# An Antibody Fv Against a Probable Fe(2+)-Trafficking Protein

The target is the Probable Fe(2+)-trafficking protein from Psittacicella: MTRMVFCQYLNKEAPGLPAQFYPGEIGKRIFENISAEAWAIWLKKQTMLVNEHHYNLMNLEHRKILEQAMVDFLFNGKDVTVKGYVAPEKEEQEQEQGEGRFKAL

The starting antibody Fv is the first reference, with each chain numbered sequentially from its own first residue: VH: EVQLQQSGAELVKPGASVKLSCKASGYNFTDSQIYWVKQRPGQGPEWIGEINLYFDTIKFNEKFKSKATLTVDKSSSTAYIQLSSLTSEDSAVYYCSSHLAFVGQPRIFKYWGQGTTLTVSS VL: DVVMTQTPKFLLVSAGDRVTITCKASQSIVLFLAWYQQKPGQSPKLLIYYADTRYTGVPDRFTGSGYGTDFTFTISAVQAEDLAVYFCQQTLYAPLTFGGGTKLEIK

Folding the sequences together gives this model.
């Protein structure tokens, strides 16, 4: 009944989402790699960020900021305190090994 | 301002078909999910099905799969439900509801139309 | 299908009373539960989503809590304008399913 994934946020096997809720290739990545529990944690965080910073989801720049915060929170081990400008230095670390990927922190 | 404007009340005979509309405004229609809900007097809502306009997918509650047909007209930002082979059991208020698919929220019924009353009477 | 069992079905209370409504899901829905208010002759209105997050403009006397299968909705001090039917809904699994509703009347 419940589809299981190895949740990259929880770092364990956990029940996955029943469908892809976030659009695009990022949404597919979430569907394949993030548990329903981890997604719930992000959605609560996203709600707090939207309310605290008065983001307008019809605003493309605000969507872009929230999307990057989402990726950082779920996959890159960051504590997200987004005010529209998450410092890019953490993203630059992902280039150190040609990894192109931010590993932990 | 997000608004969902539904078509007017319908009085139809058993065995007929009817098509109800839901016109959306105040948001990007093609980035949304549109839901249809049936509610009989004194009862809780029942989910009929949905159209996800981002994925171009349709899902139905199995109970309604042979009863309802869901369509959209993207140029007019209007969703439709067609109900076929009507019986008195189809008499209800029909609601459309929507939210933006981009936000990644599960199926939360954030915006509701005013409802369309369908009466099937012999 | 996820069955949502909502209790009680009916409440008659006095203004100022605390109201508690519960919903139980037949399987875990994490926090993916919403609460709606439907006043007579109106469409439902969203009050709470993610089990405990109040929707914009909803008075803080309306609260929700719960996780997994057991969820609670509370009105801390009922007002006359709160006369309505209240529904829970799980938002995670298709088919989307609602509780049977709780009719709240005020003496």
């Amino acid at each position: 009944m419940t589809r299981m994934v190895f949740c990259q946020y929880l770092n364990k096997e956990a029940p996955g989402l029943p469908a892809q809720f976030y659009p695009g290739e990022i949404g597919k990545r979430i569907f394949e790699n993030i548990s329903a529990e981890a997604w719930a944690i992000w959605l609560k965080k996203q709600t707090m960020l939207v309310n605290e910073h008065h983001y307008n989801l019809m605003n493309l720049e605000h969507r872009k900021i929230l999307e990057q915060a989402m990726v950082d929170f779920l996959f890159n081990g960051k504590d997200v305190t987004v005010k529209g400008y998450v410092a890019p230095e953490k993203e630059e670390q992902e280039q150190e090994q040609g990894e192109g990927r931010f590993k932990a922190l | 301002e997000v608004q969902l404007q539904q078509s007017g009340a319908e009085l139809v005979k058993p065995g007929a078909s009817v098509k109800l509309s839901c016109k959306a405004s105040g948001y990007n229609f093609t980035d949304s999910q549109i839901y249809w809900v049936k509610q009989r007097p004194g009862q809780g809502p029942e989910w009929i099905g949905e159209i996800n306009l981002y994925f171009d997918t349709i899902k139905f509650n199995e109970k309604f799969k042979s009863k309802a047909t869901l369509t959209v007209d993207k140029s007019s930002s209007t969703a439709y439900i067609q109900l076929s082979s009507l019986t008195s059991e189809d008499s209800a208020v029909y609601y459309c509801s929507s939210h933006l698919a981009f936000v990644g929220q599960p199926r939360i019924f954030k915006y509701w139309g005013q409802g369309t009353t369908l009466t099937v009477s012999s | 299908d996820v069955v949502m069992t909502q209790t009680p079905k009916f409440l008659l209370v006095s203004a100022g009373d605390r109201v508690t409504i519960t919903c139980k899901a037949s399987q875990s829905i994490v926090l993916f539960l919403a609460w709606y208010q439907q006043k007579p002759g109106q469409s439902p209105k969203l009050l709470i989503y993610y089990a405990d997050t109040r929707y914009t403009g909803v008075p803080d006397r309306f609260t929700g809590s719960g996780y997994g299968t057991d969820f609670t909705f509370t009105i801390s001090a009922v007002q006359a304008e709160d006369l309505a039917v209240y529904f829970c809904q799980q938002t995670l699994y298709a088919p989307l399913t609602f509780g049977g509703g709780t009719k709240l009347e005020i003496k």

Every structure and every outcome below is a model's reading of the interface, not a laboratory measurement.

## Heavy-chain L100H

Q: In the reference, heavy-chain Leu100, in CDR-H3, rests against target Met58. Is binding to the target predicted to be enhanced by the L100H variant?

A: No, predicted binding is essentially unaltered, and the reference stays as it is. His100 still rests against target Met58, although heavy-chain Pro106 loses its contact with target Phe21. The likely reason for the small effect is that histidine's ring can still lie against methionine, so the local contact survives the added polarity.

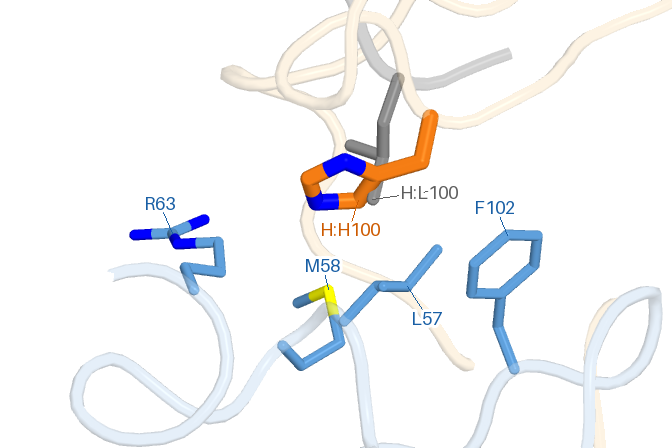
Heavy-chain L100H, with the old side chain in gray, the new one in orange and target residues including Met58 and Arg63 in blue. These views use one predicted model apiece and draw its polar contacts as dashes; only those that persist from model to model count as bonds in the text.

## Light-chain L31I

Q: Light-chain Leu31, in CDR-L1, lies against target Ala40 and Lys44. Tell me whether L31I affects how the binder is predicted to bind the target.

A: It seems to: predicted binding improves, and L31I is carried into the reference. Ile31 touches the same two target residues, and heavy-chain Phe55 loses its contact with target Gln20, so the contact list does not explain the gain. One possible reason is that isoleucine, branched close to the backbone, is less flexible than leucine and holds its place more readily.

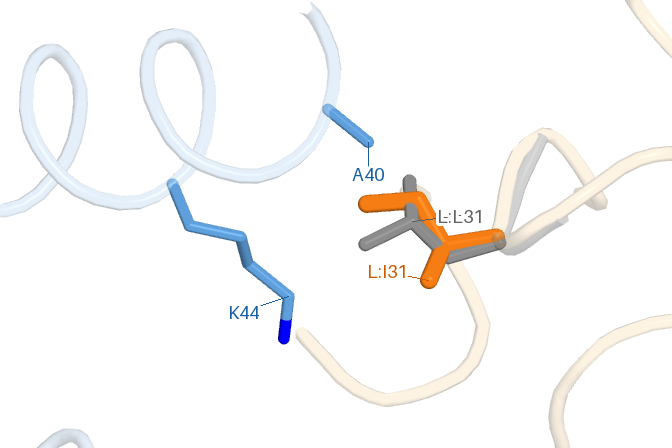
Light-chain L31I beside target Ala40 and Lys44.

## Heavy-chain V103L + R107Y + F109M + light-chain Y50H

Q: Three of these mutations fall in CDR-H3. Val103 only grazes target Tyr22, Leu43 and Gln46, Arg107 only grazes target Phe21, and Phe109 has no steady target contact. In CDR-L2, light-chain Tyr50 lies against target Leu43 and Lys44. Does the combination disrupt the binder's predicted association with the target?

A: No, predicted association is promoted, and all four mutations join the reference. Leu103 now covers target Gln46 and Leu57, and its backbone hydrogen-bonds to Gln46. Tyr107 lies against target Phe21, while His50 keeps Leu43 and gains a backbone hydrogen bond to Lys44. Heavy-chain Gln105 also hydrogen-bonds to Gln46. Met109 still makes no steady contact. The larger apolar Leu103 and the aromatic Tyr107 plausibly help, but the four changes arrive together, so none can be credited alone.

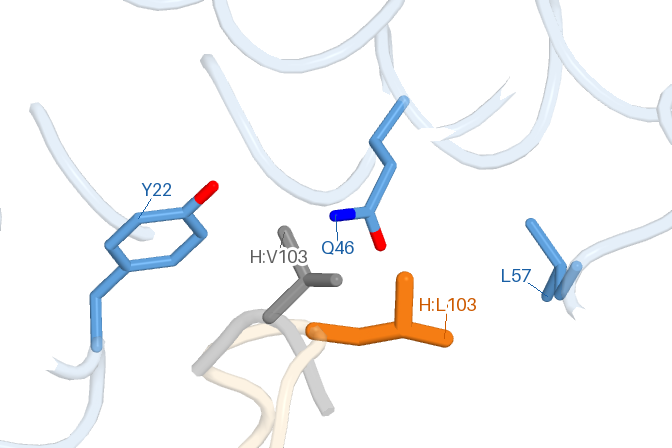
Heavy-chain V103L beside target Tyr22, Gln46 and Leu57.

## Heavy-chain D31I + A101S + light-chain V30L + D52K

Q: Heavy-chain Asp31, in CDR-H1, forms a salt bridge with target Arg63, and light-chain Asp52, in CDR-L2, forms one with target Lys44. Heavy-chain Ala101 has slight contact with target Phe21, and light-chain Val30 sits against target Ala36. Consider the four mutations together. Do they raise, lower, or preserve predicted binding to the target?

A: They lower it, by a large margin, so the reference is unchanged. Ile31 and Lys52 have no steady target contact, and both salt bridges are gone. Leu30 keeps Ala36, and Ser101 still makes only slight contact. The hydrogen bonds from heavy-chain Gln105 and the light-chain His50 backbone also disappear. A likely contributor is charge: D52K replaces an acid that pairs with Lys44 by another base.

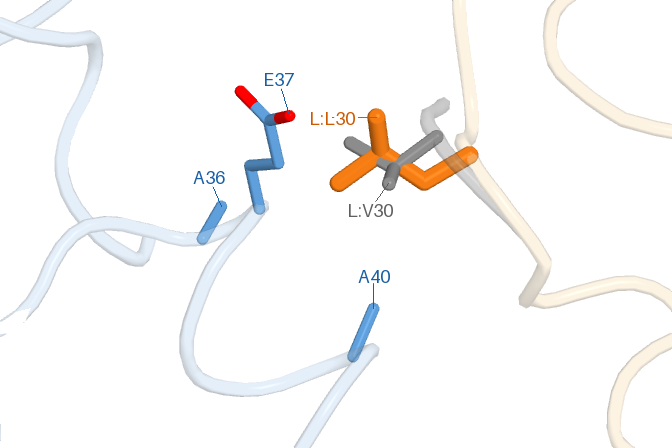
Light-chain V30L beside target Ala36, Glu37 and Ala40.

## Heavy-chain P106V + light-chain I31F + T53W + Y93F

Q: Heavy-chain Pro106 touches target Phe21, light-chain Ile31 covers target Ala40 and Lys44, light-chain Thr53 brushes target Lys44 and Thr47, and light-chain Tyr93 lies against target Pro18. Is predicted binding enhanced by this four-mutation variant?

A: No, predicted binding is greatly diminished, and the reference holds. Yet Val106 keeps Phe21, Phe93 keeps Pro18, and Trp53 gains firmer contact with Lys44, Thr47 and Met48. Only Phe31 loses ground, keeping Ala40 but not Lys44. These contacts do not account for so large a drop. Crowding from the bulkier Phe31 and Trp53 is possible, but remains a guess.

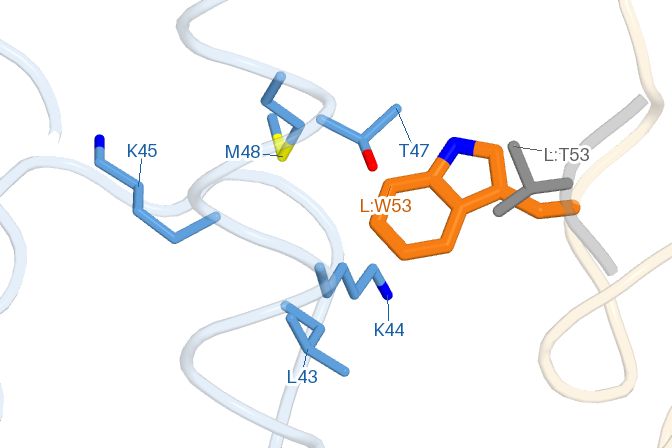
Light-chain T53W beside target Lys44, Thr47 and Met48.

## Heavy-chain F102H

Q: Heavy-chain Phe102, in CDR-H3, lies against target Leu57 and Arg63. Tell me whether F102H affects how the binder is predicted to bind the target.

A: It doesn't appear to, and the reference keeps Phe102. His102 stays against Arg63 but gives up Leu57. That loss may matter little because heavy-chain Leu103 still covers Leu57.

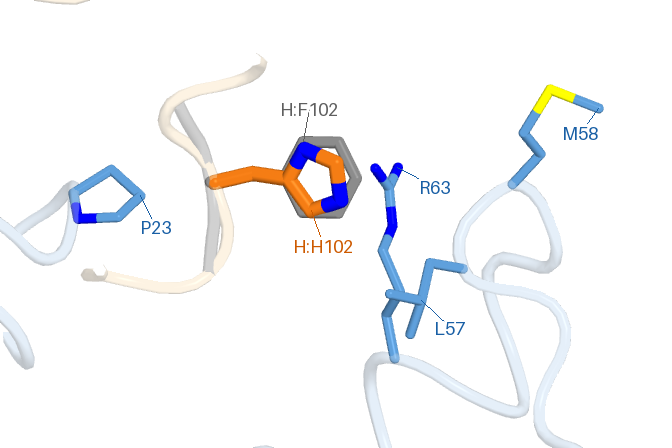
Heavy-chain F102H beside target Leu57, Met58 and Arg63.

## Heavy-chain G104R + Y107N + light-chain V30I + F32R

Q: The backbone of heavy-chain Gly104 hydrogen-bonds to target Trp39, and heavy-chain Tyr107 rests on target Phe21. In CDR-L1, Val30 meets target Ala36, and Phe32 meets target Ala40 and Leu43. Does the combination disrupt the binder's predicted association with the target?

A: Yes, predicted association is severely disrupted, and the candidate is set aside. Arg104 loses the hydrogen bond to Trp39, and Asn107 and Arg32 make only slight contacts. Ile30 does keep Ala36 and adds Glu37. Elsewhere, heavy-chain Phe55 loses Phe21 and Tyr22, and heavy-chain Phe102 loses Leu57. A plausible reason is that large, charged arginines suit this largely apolar surface poorly, though the mutations are not separated.

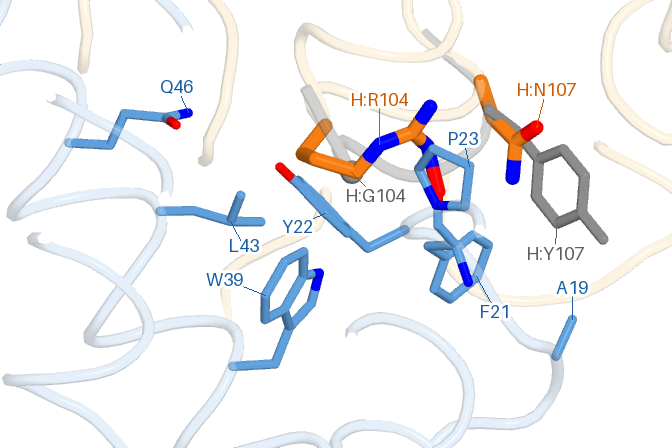
Heavy-chain G104R and Y107N beside target Phe21, Trp39, Leu43 and Gln46.

## Heavy-chain F102L

Q: Heavy-chain Phe102 in the reference still covers target Leu57 and Arg63. Consider F102L. Does it raise, lower, or preserve predicted binding to the target?

A: It preserves it, and Phe102 remains in the reference. Leu102 stays against Arg63 and loses Leu57, the same exchange seen with histidine. The likely inference is that an aromatic ring is not essential here.

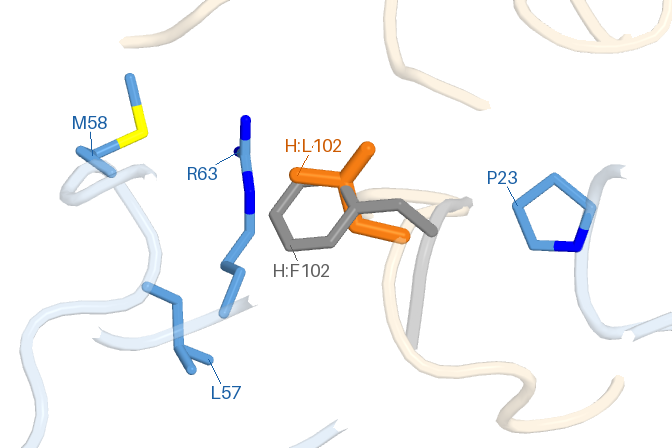
Heavy-chain F102L beside target Leu57, Met58 and Arg63.

## Heavy-chain A101L

Q: Heavy-chain Ala101, in CDR-H3, makes only slight contact with target Phe21. Is predicted binding enhanced by the A101L variant?

A: No, it is essentially unaltered, and the reference keeps Ala101. Leu101 makes slight contact with Phe21 and Pro23. Around it, the heavy-chain Tyr54 side chain gains a hydrogen bond to the backbone of target Gly24, while heavy-chain Asp31 loses its salt bridge with Arg63 and heavy-chain Phe55 loses Phe21 and Tyr22. The extra apolar bulk finds little new surface, which may be why it brings no advantage.

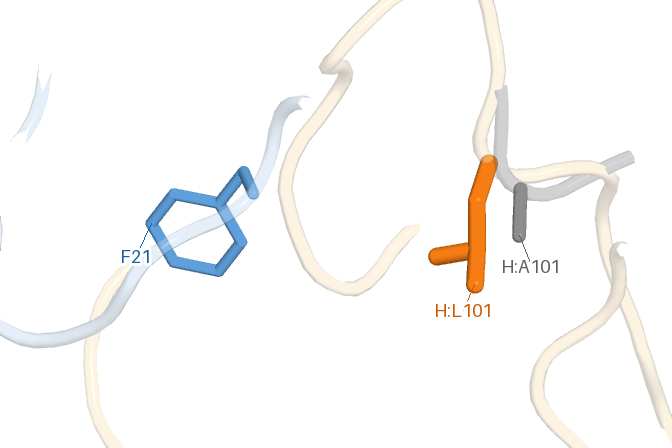
Heavy-chain A101L beside target Phe21.

## Heavy-chain F102Q

Q: Once more the mutation replaces heavy-chain Phe102, which covers target Leu57 and Arg63. Tell me whether F102Q affects how the binder is predicted to bind the target.

A: It doesn't appear to, and the reference is unchanged. Gln102 has only a glancing contact with Arg63. The Asp31 salt bridge with Arg63, the Phe55 contact with Tyr22 and the Gln105 hydrogen bond to Gln46, all from the heavy chain, are also missing. The contacts alone would suggest a weaker candidate, so they do not explain this result.

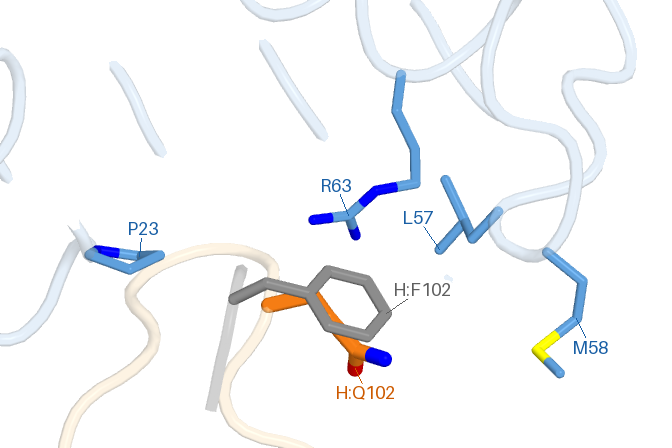
Heavy-chain F102Q beside target Leu57, Met58 and Arg63.

## Heavy-chain Y107W

Q: Heavy-chain Tyr107, carried in the reference, lies against target Phe21. Does Y107W disrupt the binder's predicted association with the target?

A: No, predicted association is unaffected, and Tyr107 stays. Trp107 also lies against Phe21. The probable reason is that one aromatic side chain replaces another, preserving the apolar contact.

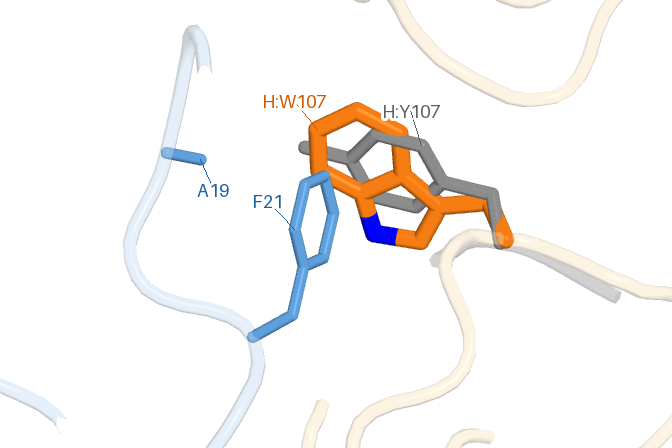
Heavy-chain Y107W beside target Ala19 and Phe21, with the old binder laid onto the new pose.

## Light-chain Y49F

Q: Light-chain Tyr49, a framework residue, only brushes target Thr47. Consider Y49F. Does it raise, lower, or preserve predicted binding to the target?

A: It preserves it, and the reference keeps Tyr49. Phe49 has the same slight contact with Thr47, although light-chain Val30 loses Ala36. The mutation removes just a hydroxyl, which apparently contributes little here.

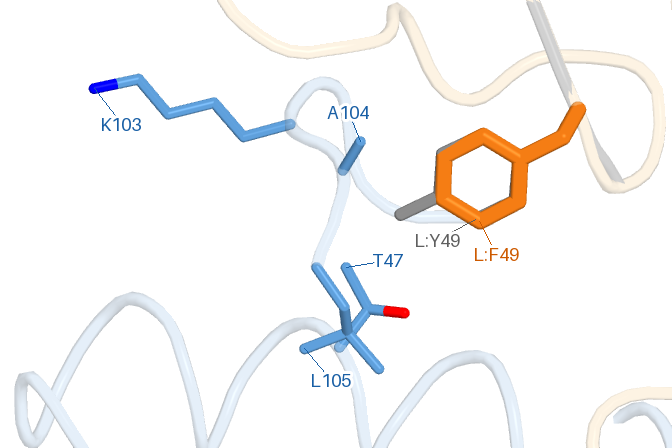
Light-chain Y49F beside target Thr47 and Leu105, with the old binder laid onto the new pose.

## Heavy-chain F55I + Y107V + light-chain I31M + D52Y

Q: Heavy-chain Phe55, in CDR-H2, covers target Gln20, Phe21, Tyr22 and Pro23, and heavy-chain Tyr107 rests on Phe21. Light-chain Ile31 touches target Ala40 and Lys44, and light-chain Asp52 forms a salt bridge with Lys44. Is predicted binding enhanced by the combined variant?

A: No, it is greatly diminished, and the reference stands. Ile55 retains only Pro23, Val107 has no steady contact, and Met31 keeps Ala40 but not Lys44. Tyr52 does lie against Lys44 and hydrogen-bond to it, but the salt bridge is gone. Losing two aromatic side chains from the Phe21 region is a likely contributor, though the shares cannot be separated.

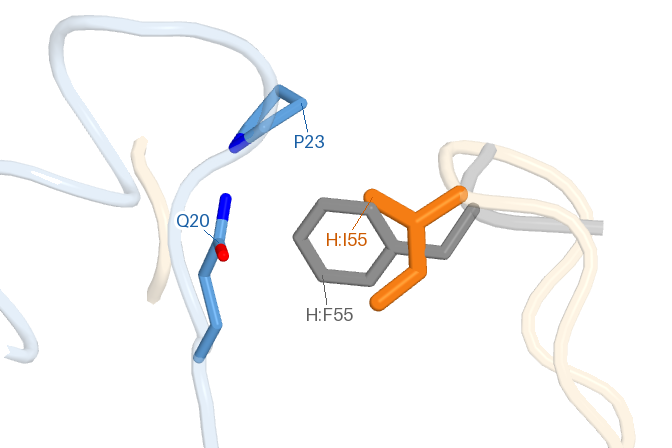
Heavy-chain F55I beside target Gln20 and Pro23, with the old binder laid onto the new pose.

## Heavy-chain K59L + light-chain I31R + Y49W + L92I

Q: Heavy-chain Lys59 grazes target Ala19. In the light chain, Ile31 covers target Ala40 and Lys44, Tyr49 brushes Thr47, and Leu92 sits against Pro18. Tell me whether the combination affects how the binder is predicted to bind the target.

A: It seems to: predicted binding weakens, and nothing is carried forward. Arg31 keeps Ala40 but places a positive charge close to Lys44, a likely source of repulsion. Leu59 has no steady contact, while Trp49 and Ile92 keep the contacts of their predecessors. Heavy-chain Gln105 gains Leu43, but light-chain Phe32 loses it, and the light-chain His50 backbone loses its hydrogen bond to Lys44.

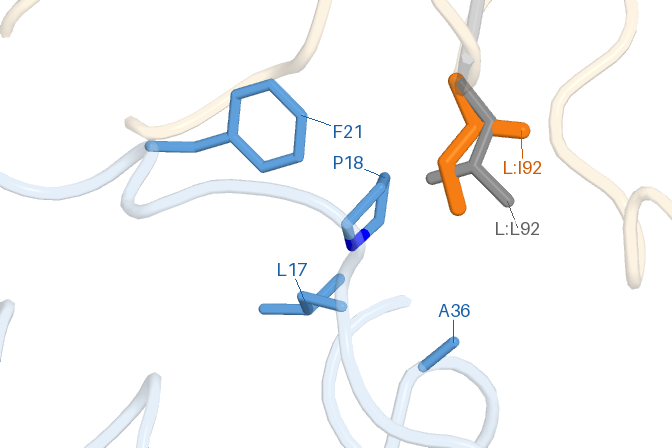
Light-chain L92I beside target Leu17, Pro18, Phe21 and Ala36.

## Heavy-chain F55Y + L100E + P106E + light-chain F32Y

Q: Heavy-chain Phe55 covers target Gln20, Phe21, Tyr22 and Pro23, Leu100 meets Met58, and Pro106 meets Phe21. Light-chain Phe32 lies against target Ala40 and Leu43. Does the combination disrupt the binder's predicted association with the target?

A: Yes, predicted association is disrupted, and the reference is kept. Tyr55 holds Gln20 and Pro23, and its side chain hydrogen-bonds to the backbone of Tyr22. Tyr32 likewise bonds to the backbones of Ala36 and Ala40 and touches more residues than before. Glu100 and Glu106, however, have no steady contact. Acidic groups replacing apolar ones beside Met58 and Phe21 probably outweigh those gains.

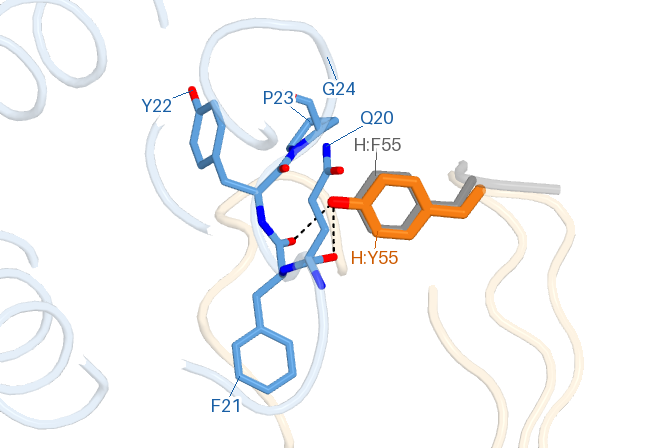
Heavy-chain F55Y beside target Gln20, Phe21, Tyr22 and Pro23.

## Heavy-chain F55I + L100T + P106Q + light-chain Y49G

Q: Heavy-chain Phe55 again covers target Gln20 through Pro23, Leu100 rests on Met58, and Pro106 touches Phe21. Light-chain Tyr49 brushes target Thr47. Consider the combination. Does it raise, lower, or preserve predicted binding to the target?

A: It lowers it, and the reference remains unchanged. Ile55 retains only Pro23, Thr100 swaps Met58 for a slight contact with target Leu105, and Gly49 has no steady contact. Gln106 keeps Phe21, while light-chain Phe32 gains Trp39 and light-chain Tyr55 gains Leu105. The smaller side chains at 55 and 100 probably cover less apolar surface, though the blame cannot be divided.

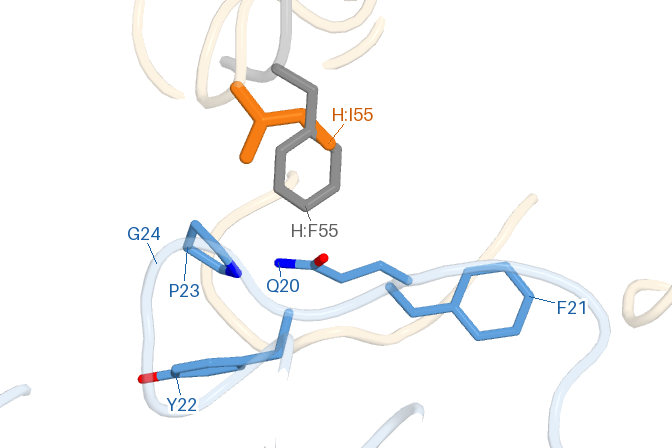
Heavy-chain F55I beside target Gln20, Phe21, Tyr22 and Pro23.

## The final design

The overall best is the reference carrying light-chain L31I and Y50H with heavy-chain V103L, R107Y and F109M. It is predicted to bind far better than the starting Fv: VH: EVQLQQSGAELVKPGASVKLSCKASGYNFTDSQIYWVKQRPGQGPEWIGEINLYFDTIKFNEKFKSKATLTVDKSSSTAYIQLSSLTSEDSAVYYCSSHLAFLGQPYIMKYWGQGTTLTVSS VL: DVVMTQTPKFLLVSAGDRVTITCKASQSIVIFLAWYQQKPGQSPKLLIYHADTRYTGVPDRFTGSGYGTDFTFTISAVQAEDLAVYFCQQTLYAPLTFGGGTKLEIK

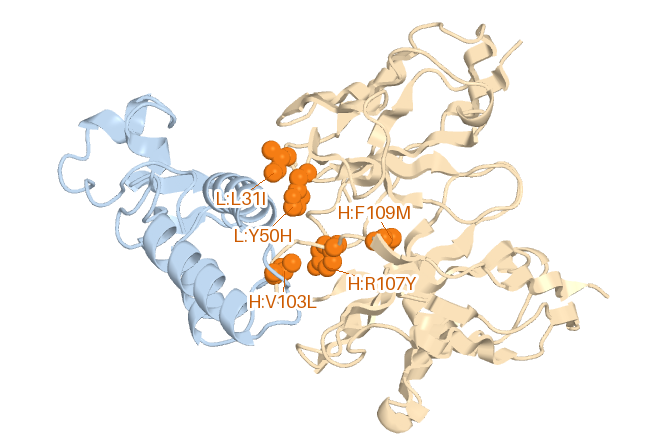
The whole final complex, with the target in pale blue, the binder in pale orange and the side chains that differ from the start as orange spheres.

## What this target wants from a binder

The predictions favor an apolar, partly aromatic heavy-chain surface around target Phe21. Phe55, Pro106 and Tyr107 supply it, and tryptophan also serves at 107. Isoleucine at 55, and asparagine or valine at 107, appear only in weaker combinations, so their individual costs are uncertain. Nearby, Leu103 covers Gln46 and Leu57, while the Gly104 backbone bonds to Trp39. Position 100 tolerates histidine, but glutamate and threonine occur only in weaker combinations. Position 102 is permissive, accepting histidine, leucine or glutamine without a clear change.

On the light chain, isoleucine at 31 is the clearest single lesson, since it improves on leucine by itself. Phenylalanine, methionine and arginine there all come in losing combinations. Phe32 provides apolar contact with Ala40 and Leu43. Asp52 pairs with Lys44, and both of its replacements, lysine and tyrosine, belong to much weaker candidates.

The predictions advise against adding positive charge near Lys44 or acidic groups beside Met58 and Phe21, though each warning rests on combined mutations. The salt bridge from heavy-chain Asp31 to Arg63 looks less critical, because two candidates lose it with no clear change in predicted binding. Contact lists are therefore a guide to this interface, not a full account of it.